The target is a bacterial PRC-barrel domain-containing protein.

Target sequence: MSDYKLDGNYLRDRRGIKIGRIDGKYIRDGKSTIVGRIDDKYIRDSHGIKIADFDGTYIKDKRGVKIGTIDDVHKSINGVGGISLVALWILFVR

Starting nanobody (VHH), numbered sequentially along the chain: QVQLVESGGGLVQAEGSLRLSCLVSGDYFDTDGMGWYRQAPGKQREFVARIVYVGLPKYADSVRGRFTISKDNSKKTLYLQMGSLQPEDTAVYYCRLALSRAYWGQGTQVTVSS

Structure prediction before any mutation:
């Protein structure tokens, strides 16, 4: 049973609180502050610095170390998505 | 390779405090892939606390307000400050680092007497 849910573009925790949001190429927190950005296969922080990449299966941090897979994301977040869902996982969940 | 070494456990009276440490060797210290879990005798290992990239750390409901997770990047050390300890907090406490798979320390015993 997943502790988080993607409800439309909103990431909700197990209490139903909106903790994050997908806004196109931007990832925002619950106060709509930009906390991440998506650039092709790269996940970046709010300053544009790469924090991870995703190849469709594997998630690697900025050092190239594998930190998880799409399956790990789905264990934590109930919802459909690609790199945007991975970004929510990296920023708010893992 | 990756090694996680917990310390700081021991015997403490109810309402007492302890501070656990987890030293991470190698280049794998990760500010947002680390947390604490615990396992009491005869029970499943359960989540205690986790540092996340954005926002405040996450805590199990049973420890929220009593425990504080923190880190010192320069010392590659994760901490768990435990206050207002109760007998129900008695467990082996494990540090966890989530990379391609979960890495665990050997654990440190915390025993809270009434």
């Amino acid at each position: 049973m997943s502790d988080y849910k993607l409800d439309g573009n909103y990431l909700r925790d197990r209490r139903g609180i909106k903790i994050g949001r997908i806004d196109g190429k931007y990832i925002r927190d619950g106060k709509s502050t930009i906390v991440g950005r998506i650039d092709d296969k790269y996940i970046r922080d709010s300053h544009g610095i790469k924090i991870a990449d995703f190849d469709g299966t594997y998630i690697k941090d900025k050092r190239g170390v594998k930190i998880g897979t799409i399956d790990d994301v789905h264990k934590s977040i109930n919802g459909v998505g690609g790199i945007s869902l991975v970004a929510l996982w990296i920023l708010f969940v893992r | 390779q990756v090694q996680l070494v917990e310390s700081g456990g021991g015997l403490v009276q109810a309402e007492g405090s302890l501070r656990l440490s987890c030293l991470v060797s190698g280049d794998y210290f990760d500010t947002d892939g680390m947390g604490w879990y615990r396992q009491a005798p005869g029970k499943q290992r359960e989540f205690v606390a986790r540092i996340v990239y954005v926002g405040l750390p996450k805590y199990a409901d049973s420890v929220r307000g009593r425990f504080t997770i923190s880190k010192d990047n320069s010392k590659k050390t994760l901490y768990l400050q435990m206050g207002s300890l109760q007998p129900e907090d008695t467990a082996v406490y494990y540090c966890r680092l989530a990379l391609s798979r979960a890495y665990w320390g050997q654990g440190t015993q915390v025993t809270v007497s009434s």

All structures and binding changes described here are computational predictions, not experimental observations.

What happens if the binder's Y53, in CDR2, takes on a larger ring through Y53W?

Result: The mutation is expected to reduce affinity. Neither the starting design nor this variant can be placed reliably on the target, so no contact explains the change. The starting design remains the parent.

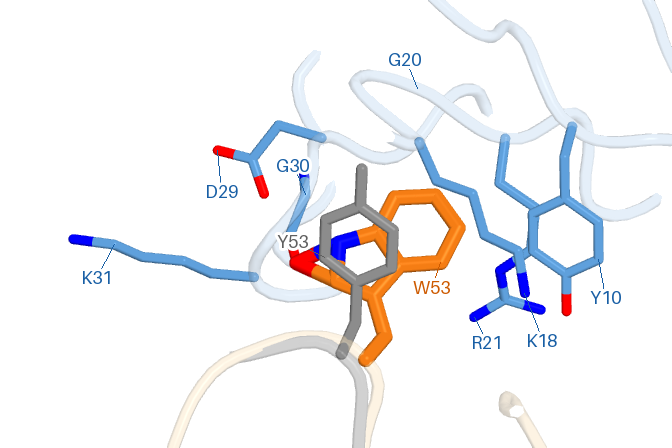
Y53W is shown with the parent overlaid on the variant's pose, the old side chain in gray, the new in orange, and target residues including Y10, K18, R21 and D29 in blue. Each close-up shows one of several predicted models, with close polar atoms joined by dashes; the text counts only contacts that most of the models share.

How does a small, acidic side chain fare at the same position, as Y53D?

Result: This variant is predicted to bind worse, and Y53 stays. Aspartate trades an aromatic surface for a charge, but the binding mode is too uncertain to show what that costs.

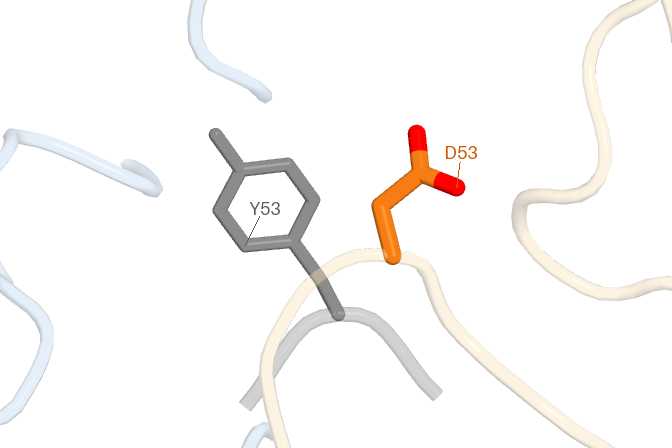
Y53D is shown with the parent overlaid on the variant's pose and no target residue near enough to draw.

What about R50L, which replaces a positive charge in CDR2 with a hydrophobic side chain?

Result: Predicted binding is worse, so R50 is retained. Leucine lacks arginine's hydrogen-bonding groups, though neither design has a dependable pose in which to identify a lost partner.

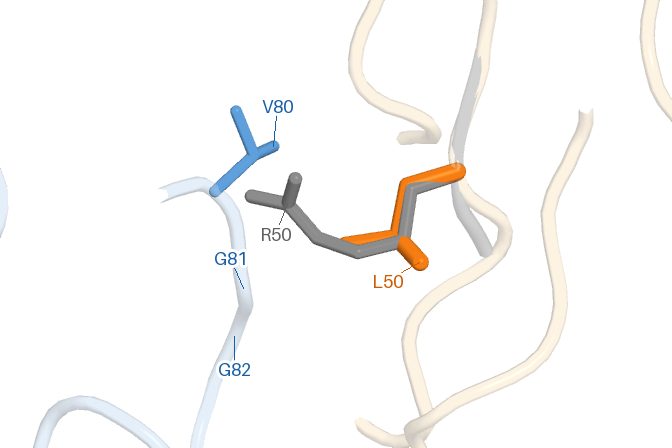
R50L is shown near target V80, G81 and G82, with the parent overlaid on the variant's pose.

How does the design respond to a positive charge in CDR3, introduced by S100K?

Result: Lysine here is expected to reduce affinity and is not kept. The binder's placement is unresolved before and after, leaving the cause open.

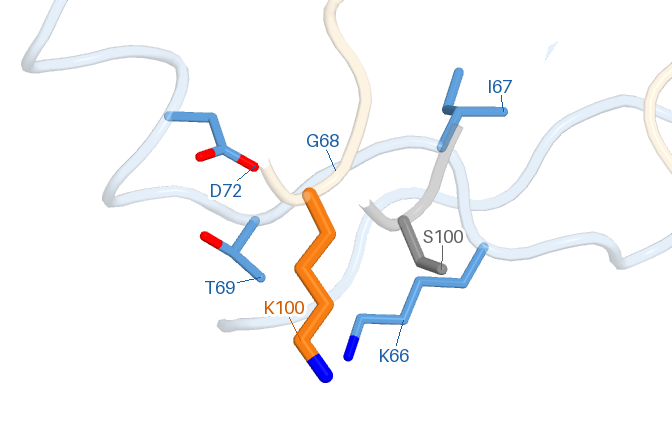
S100K is shown beside target K66, I67, G68, T69 and D72.

What if the binder's hydrophobic I51, in CDR2, becomes polar through I51N?

Result: The variant is predicted to bind worse, and the parent stands. There are no trustworthy contacts to compare, so the reason is unknown.

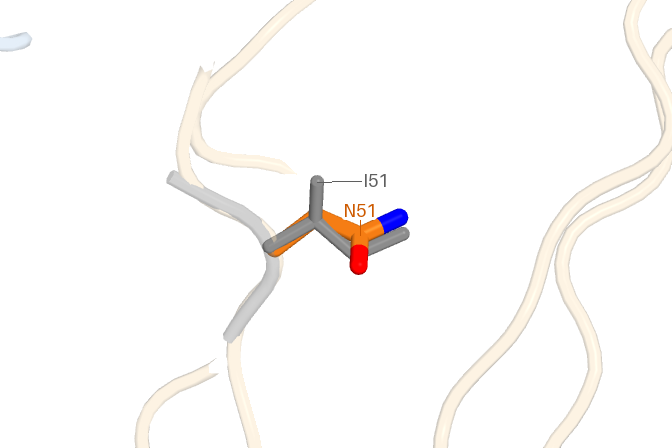
I51N is shown with the parent overlaid on the variant's pose and no target residue within drawing range.

What does A98K do, putting a long, positive side chain in place of a CDR3 alanine?

Result: It is expected to enhance affinity greatly, and this variant becomes the parent. A well-defined pose emerges where there was none, with the backbone of binder K98 hydrogen bonding to target R94. A backbone bond does not itself require lysine, but the new charge may suit the nearby acidic D72 of the target.

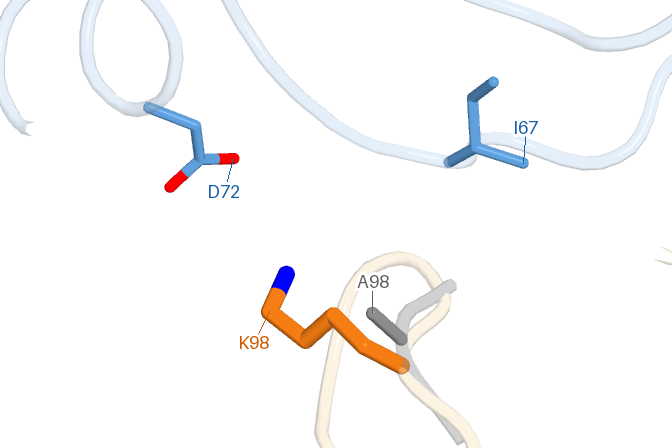
A98K is shown with target I67 and D72.

With K98 in place, what is the effect of G33D in CDR1?

Result: The variant is predicted to bind far worse and is set aside. Binder G33 only grazes target R94, and with aspartate the complex loses its defined pose. An acid beside an arginine might seem attractive, but this position may lack room for it or depend on glycine's flexibility.

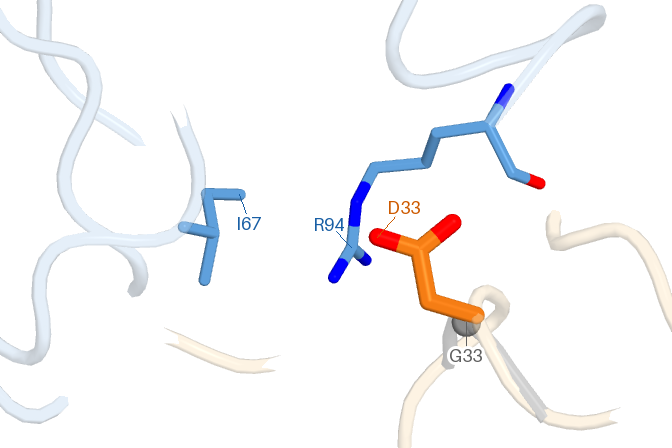
G33D is shown near target I67 and R94, with the variant overlaid on the parent's pose.

What follows from Y53F, which removes only a hydroxyl group from CDR2?

Result: This is expected to reduce affinity sharply, so tyrosine stays. In the parent, Y53 rests against target I51 and L91, whereas the variant has no reliable placement. Phenylalanine could in principle pack similarly, so those contacts do not explain why the hydroxyl seems to matter.

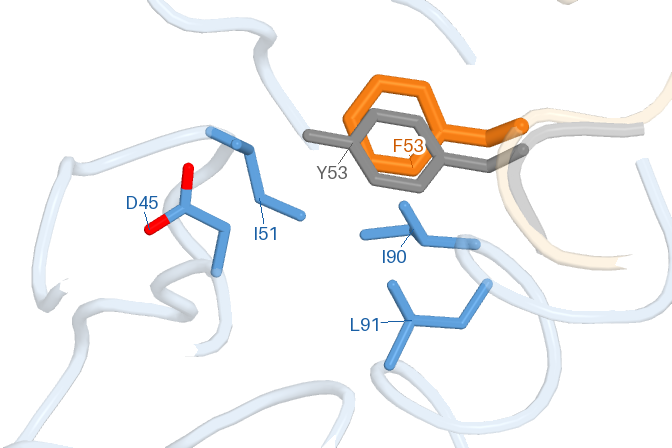
Y53F is shown among target D45, I51, I90 and L91, with the variant overlaid on the parent's pose.

How does L99I fare, changing the branching of a CDR3 side chain while preserving its size?

Result: Binding is predicted to be much worse, and the mutation is dropped. Binder L99 lightly brushes target K66 and I67, yet isoleucine leaves the whole pose uncertain. With so little direct contact at stake, branching closer to the backbone may be disturbing the loop's shape.

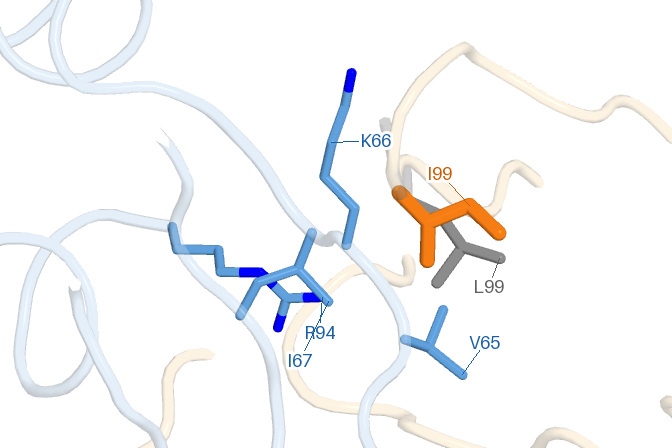
L99I is shown with target V65, K66, I67 and R94.

And if that side chain is removed altogether, with L99G?

Result: The mutation is expected to reduce affinity greatly and is not adopted. G99 still skims target K66 and I67, and now R94, but binder S100 loses its packing and backbone hydrogen bond with target K66. In CDR1, T31 gains a backbone hydrogen bond to target R94, while D32 gains a salt bridge with target R63 and approaches the like-charged target D61. These gains apparently cannot make up for loosening CDR3.

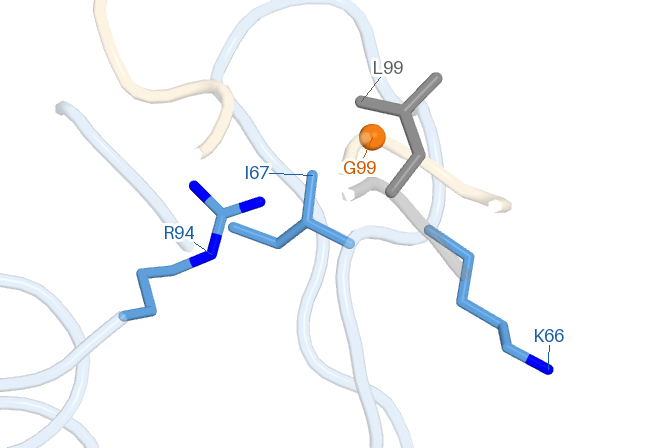
L99G is shown with target K66, I67 and R94.

What does an aromatic ring do there, as L99F?

Result: This variant is predicted to bind far worse, so L99 remains. Leucine's light contacts with target K66 and I67 give way to an unresolved pose. Taken together, the substitutions suggest that the loop depends on both the size and the shape of leucine.

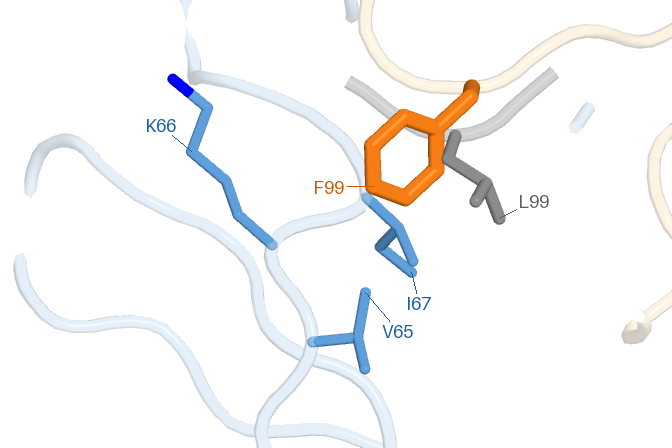
L99F is shown beside target V65, K66 and I67.

What happens when V54L lengthens a hydrophobic side chain in CDR2?

Result: A large reduction in affinity is expected, and valine is kept. Binder V54 nestles against target V35, L91 and F92, and its backbone hydrogen bonds to that of L91. With leucine no clear pose remains, perhaps because the extra bulk cannot fit this hydrophobic patch while the backbones stay paired.

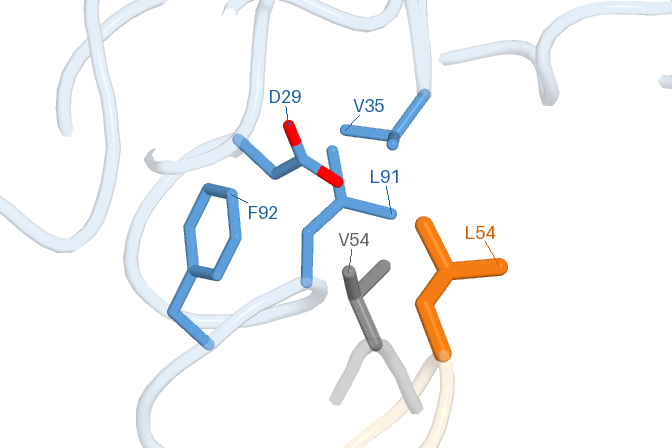
V54L is shown with target D29, V35, L91 and F92.

How about S100V, which exchanges a small polar residue in CDR3 for a branched hydrophobic one?

Result: The variant is predicted to bind far better and becomes the parent, now carrying A98K and S100V. Serine lies against target K66 and shares a backbone hydrogen bond with it. Valine lacks that bond in this model but extends the packing to target G68. Its compact nonpolar surface probably fits this stretch better than serine or the long, charged lysine tried in the starting design.

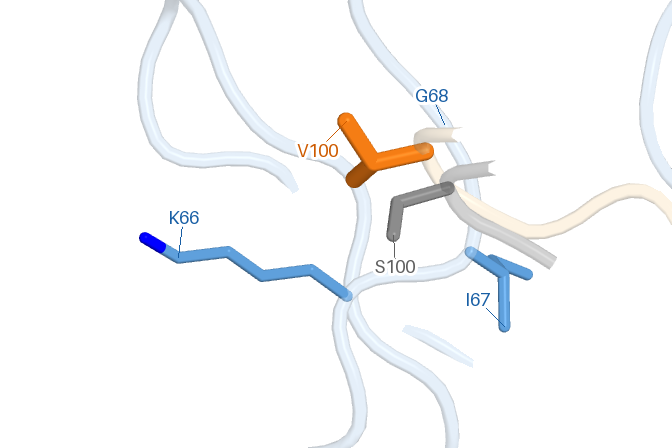
S100V is shown against target K66, I67 and G68.

What is the effect of V52T, which swaps a methyl for a hydroxyl in CDR2?

Result: It is expected to reduce affinity substantially and is not carried forward. Both residues contact target F92, but CDR3 loses the salt bridge from K98 to target D72, along with the packing of L99 on target I67 and V100 on target G68. A polar group against the phenyl ring may shift the binder enough to disturb another loop.

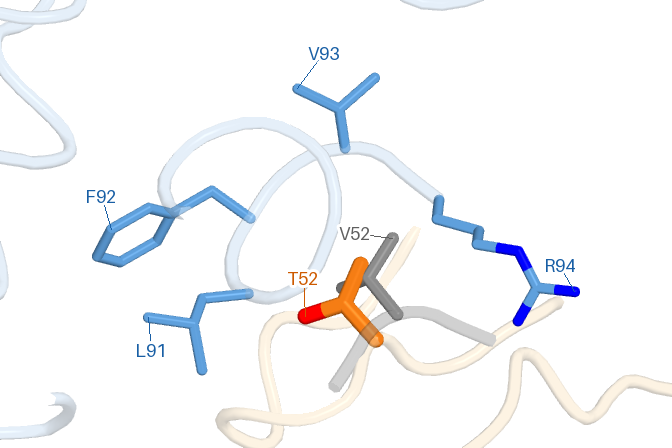
V52T is shown with target L91, F92, V93 and R94.

What if an aromatic ring in CDR1 gives way to a small amide, through F29N?

Result: Predicted binding is much worse, and F29 stays. Phenylalanine makes only glancing contact with target R63, while asparagine hydrogen bonds to target D61. Binder T31 also gains contacts with target I90 and R94. However, binder D32 nears the like-charged target D61, and binder Y28, K98 and L99 lose interactions with target V65, D72 and I67, respectively. The new hydrogen bond seems to come with a costly rearrangement.

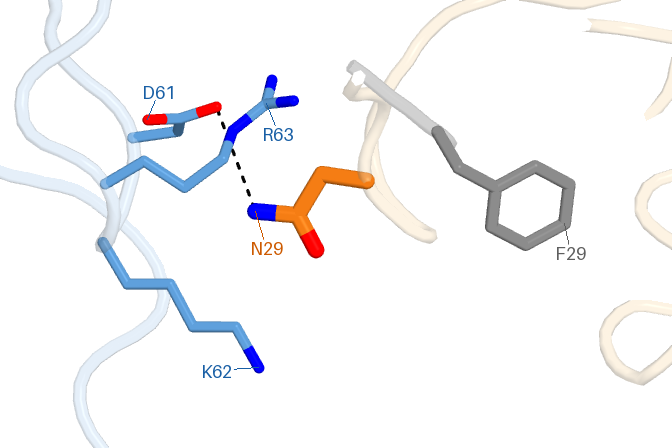
F29N is shown near target D61, K62 and R63, with the parent overlaid on the variant's pose.

How does the design respond when V100A trims the CDR3 valine to a methyl group?

Result: This is expected to reduce affinity strongly, so V100 is retained. Alanine touches target K66 and makes the backbone hydrogen bond with it, as serine did, but loses valine's packing against target G68. That suggests the broader packing is worth more here than the bond alone.

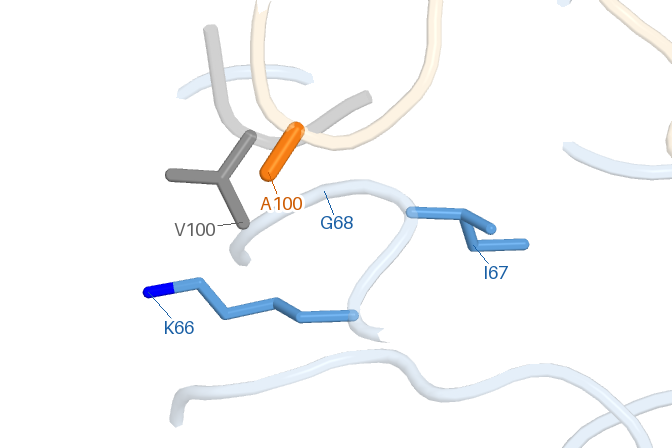
V100A is shown against target K66, I67 and G68.

What comes of K58V, which replaces a long, charged CDR2 side chain with a short, nonpolar one?

Result: The variant is predicted to bind better, and the mutation is kept. Lysine sits at the edge of contact with target Y4 and F92, and valine just reaches Y4. The gains lie elsewhere: binder D30 forms a salt bridge with target R63, and binder V52 now meets target V93. The benefit is therefore probably indirect, through an adjustment in how the binder sits.

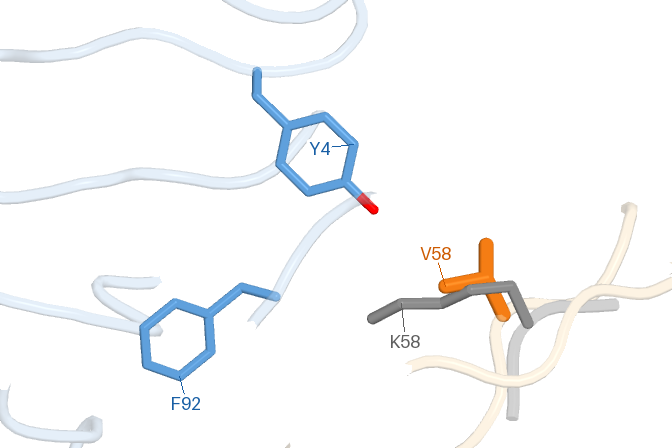
K58V is shown with target Y4 and F92.

The best design overall combines K58V, A98K and S100V, and is predicted to bind far better than the start, with a well-defined interface.

Final sequence: QVQLVESGGGLVQAEGSLRLSCLVSGDYFDTDGMGWYRQAPGKQREFVARIVYVGLPVYADSVRGRFTISKDNSKKTLYLQMGSLQPEDTAVYYCRLKLVRAYWGQGTQVTVSS

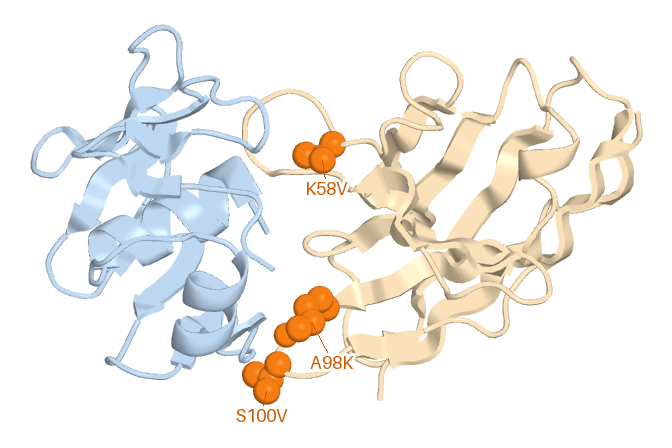
The whole final complex is shown with the target in pale blue, the binder in pale orange, and the side chains changed by K58V, A98K and S100V as orange spheres.

So what does this target want from a binder? In CDR2, the predictions favor closely fitted hydrophobic surfaces: V52 against target F92 and V93, Y53 against target I51 and L91, and V54 against target V35, L91 and F92. Beside them, binder R50 hydrogen bonds to target Y4 and the backbone of V93, and valine is preferred to lysine at binder position 58.

In CDR3, they favor a positive K98 to pair with target D72, leucine at 99 against target I67, and a compact, branched V100 across target K66 and G68. In the final model, V100 also makes the backbone hydrogen bond with K66. CDR1 contributes an acidic D30 for target R63 and an aromatic Y28 that hydrogen bonds to target D61 and leans on V65. In the framework, the binder's own D61 pairs with target R15, although the like-charged binder R64 lies close by. None of binder positions 28, 30, 61 and 64 is tested by mutation.

The predictions argue against adding polarity at binder position 52, lengthening V54, shrinking V100, or making the tested replacements at F29, G33, R50, I51, Y53 and L99. Even conservative swaps can carry a large predicted cost, and the models favor preserving the packing across the loops over gaining a hydrogen bond at its expense.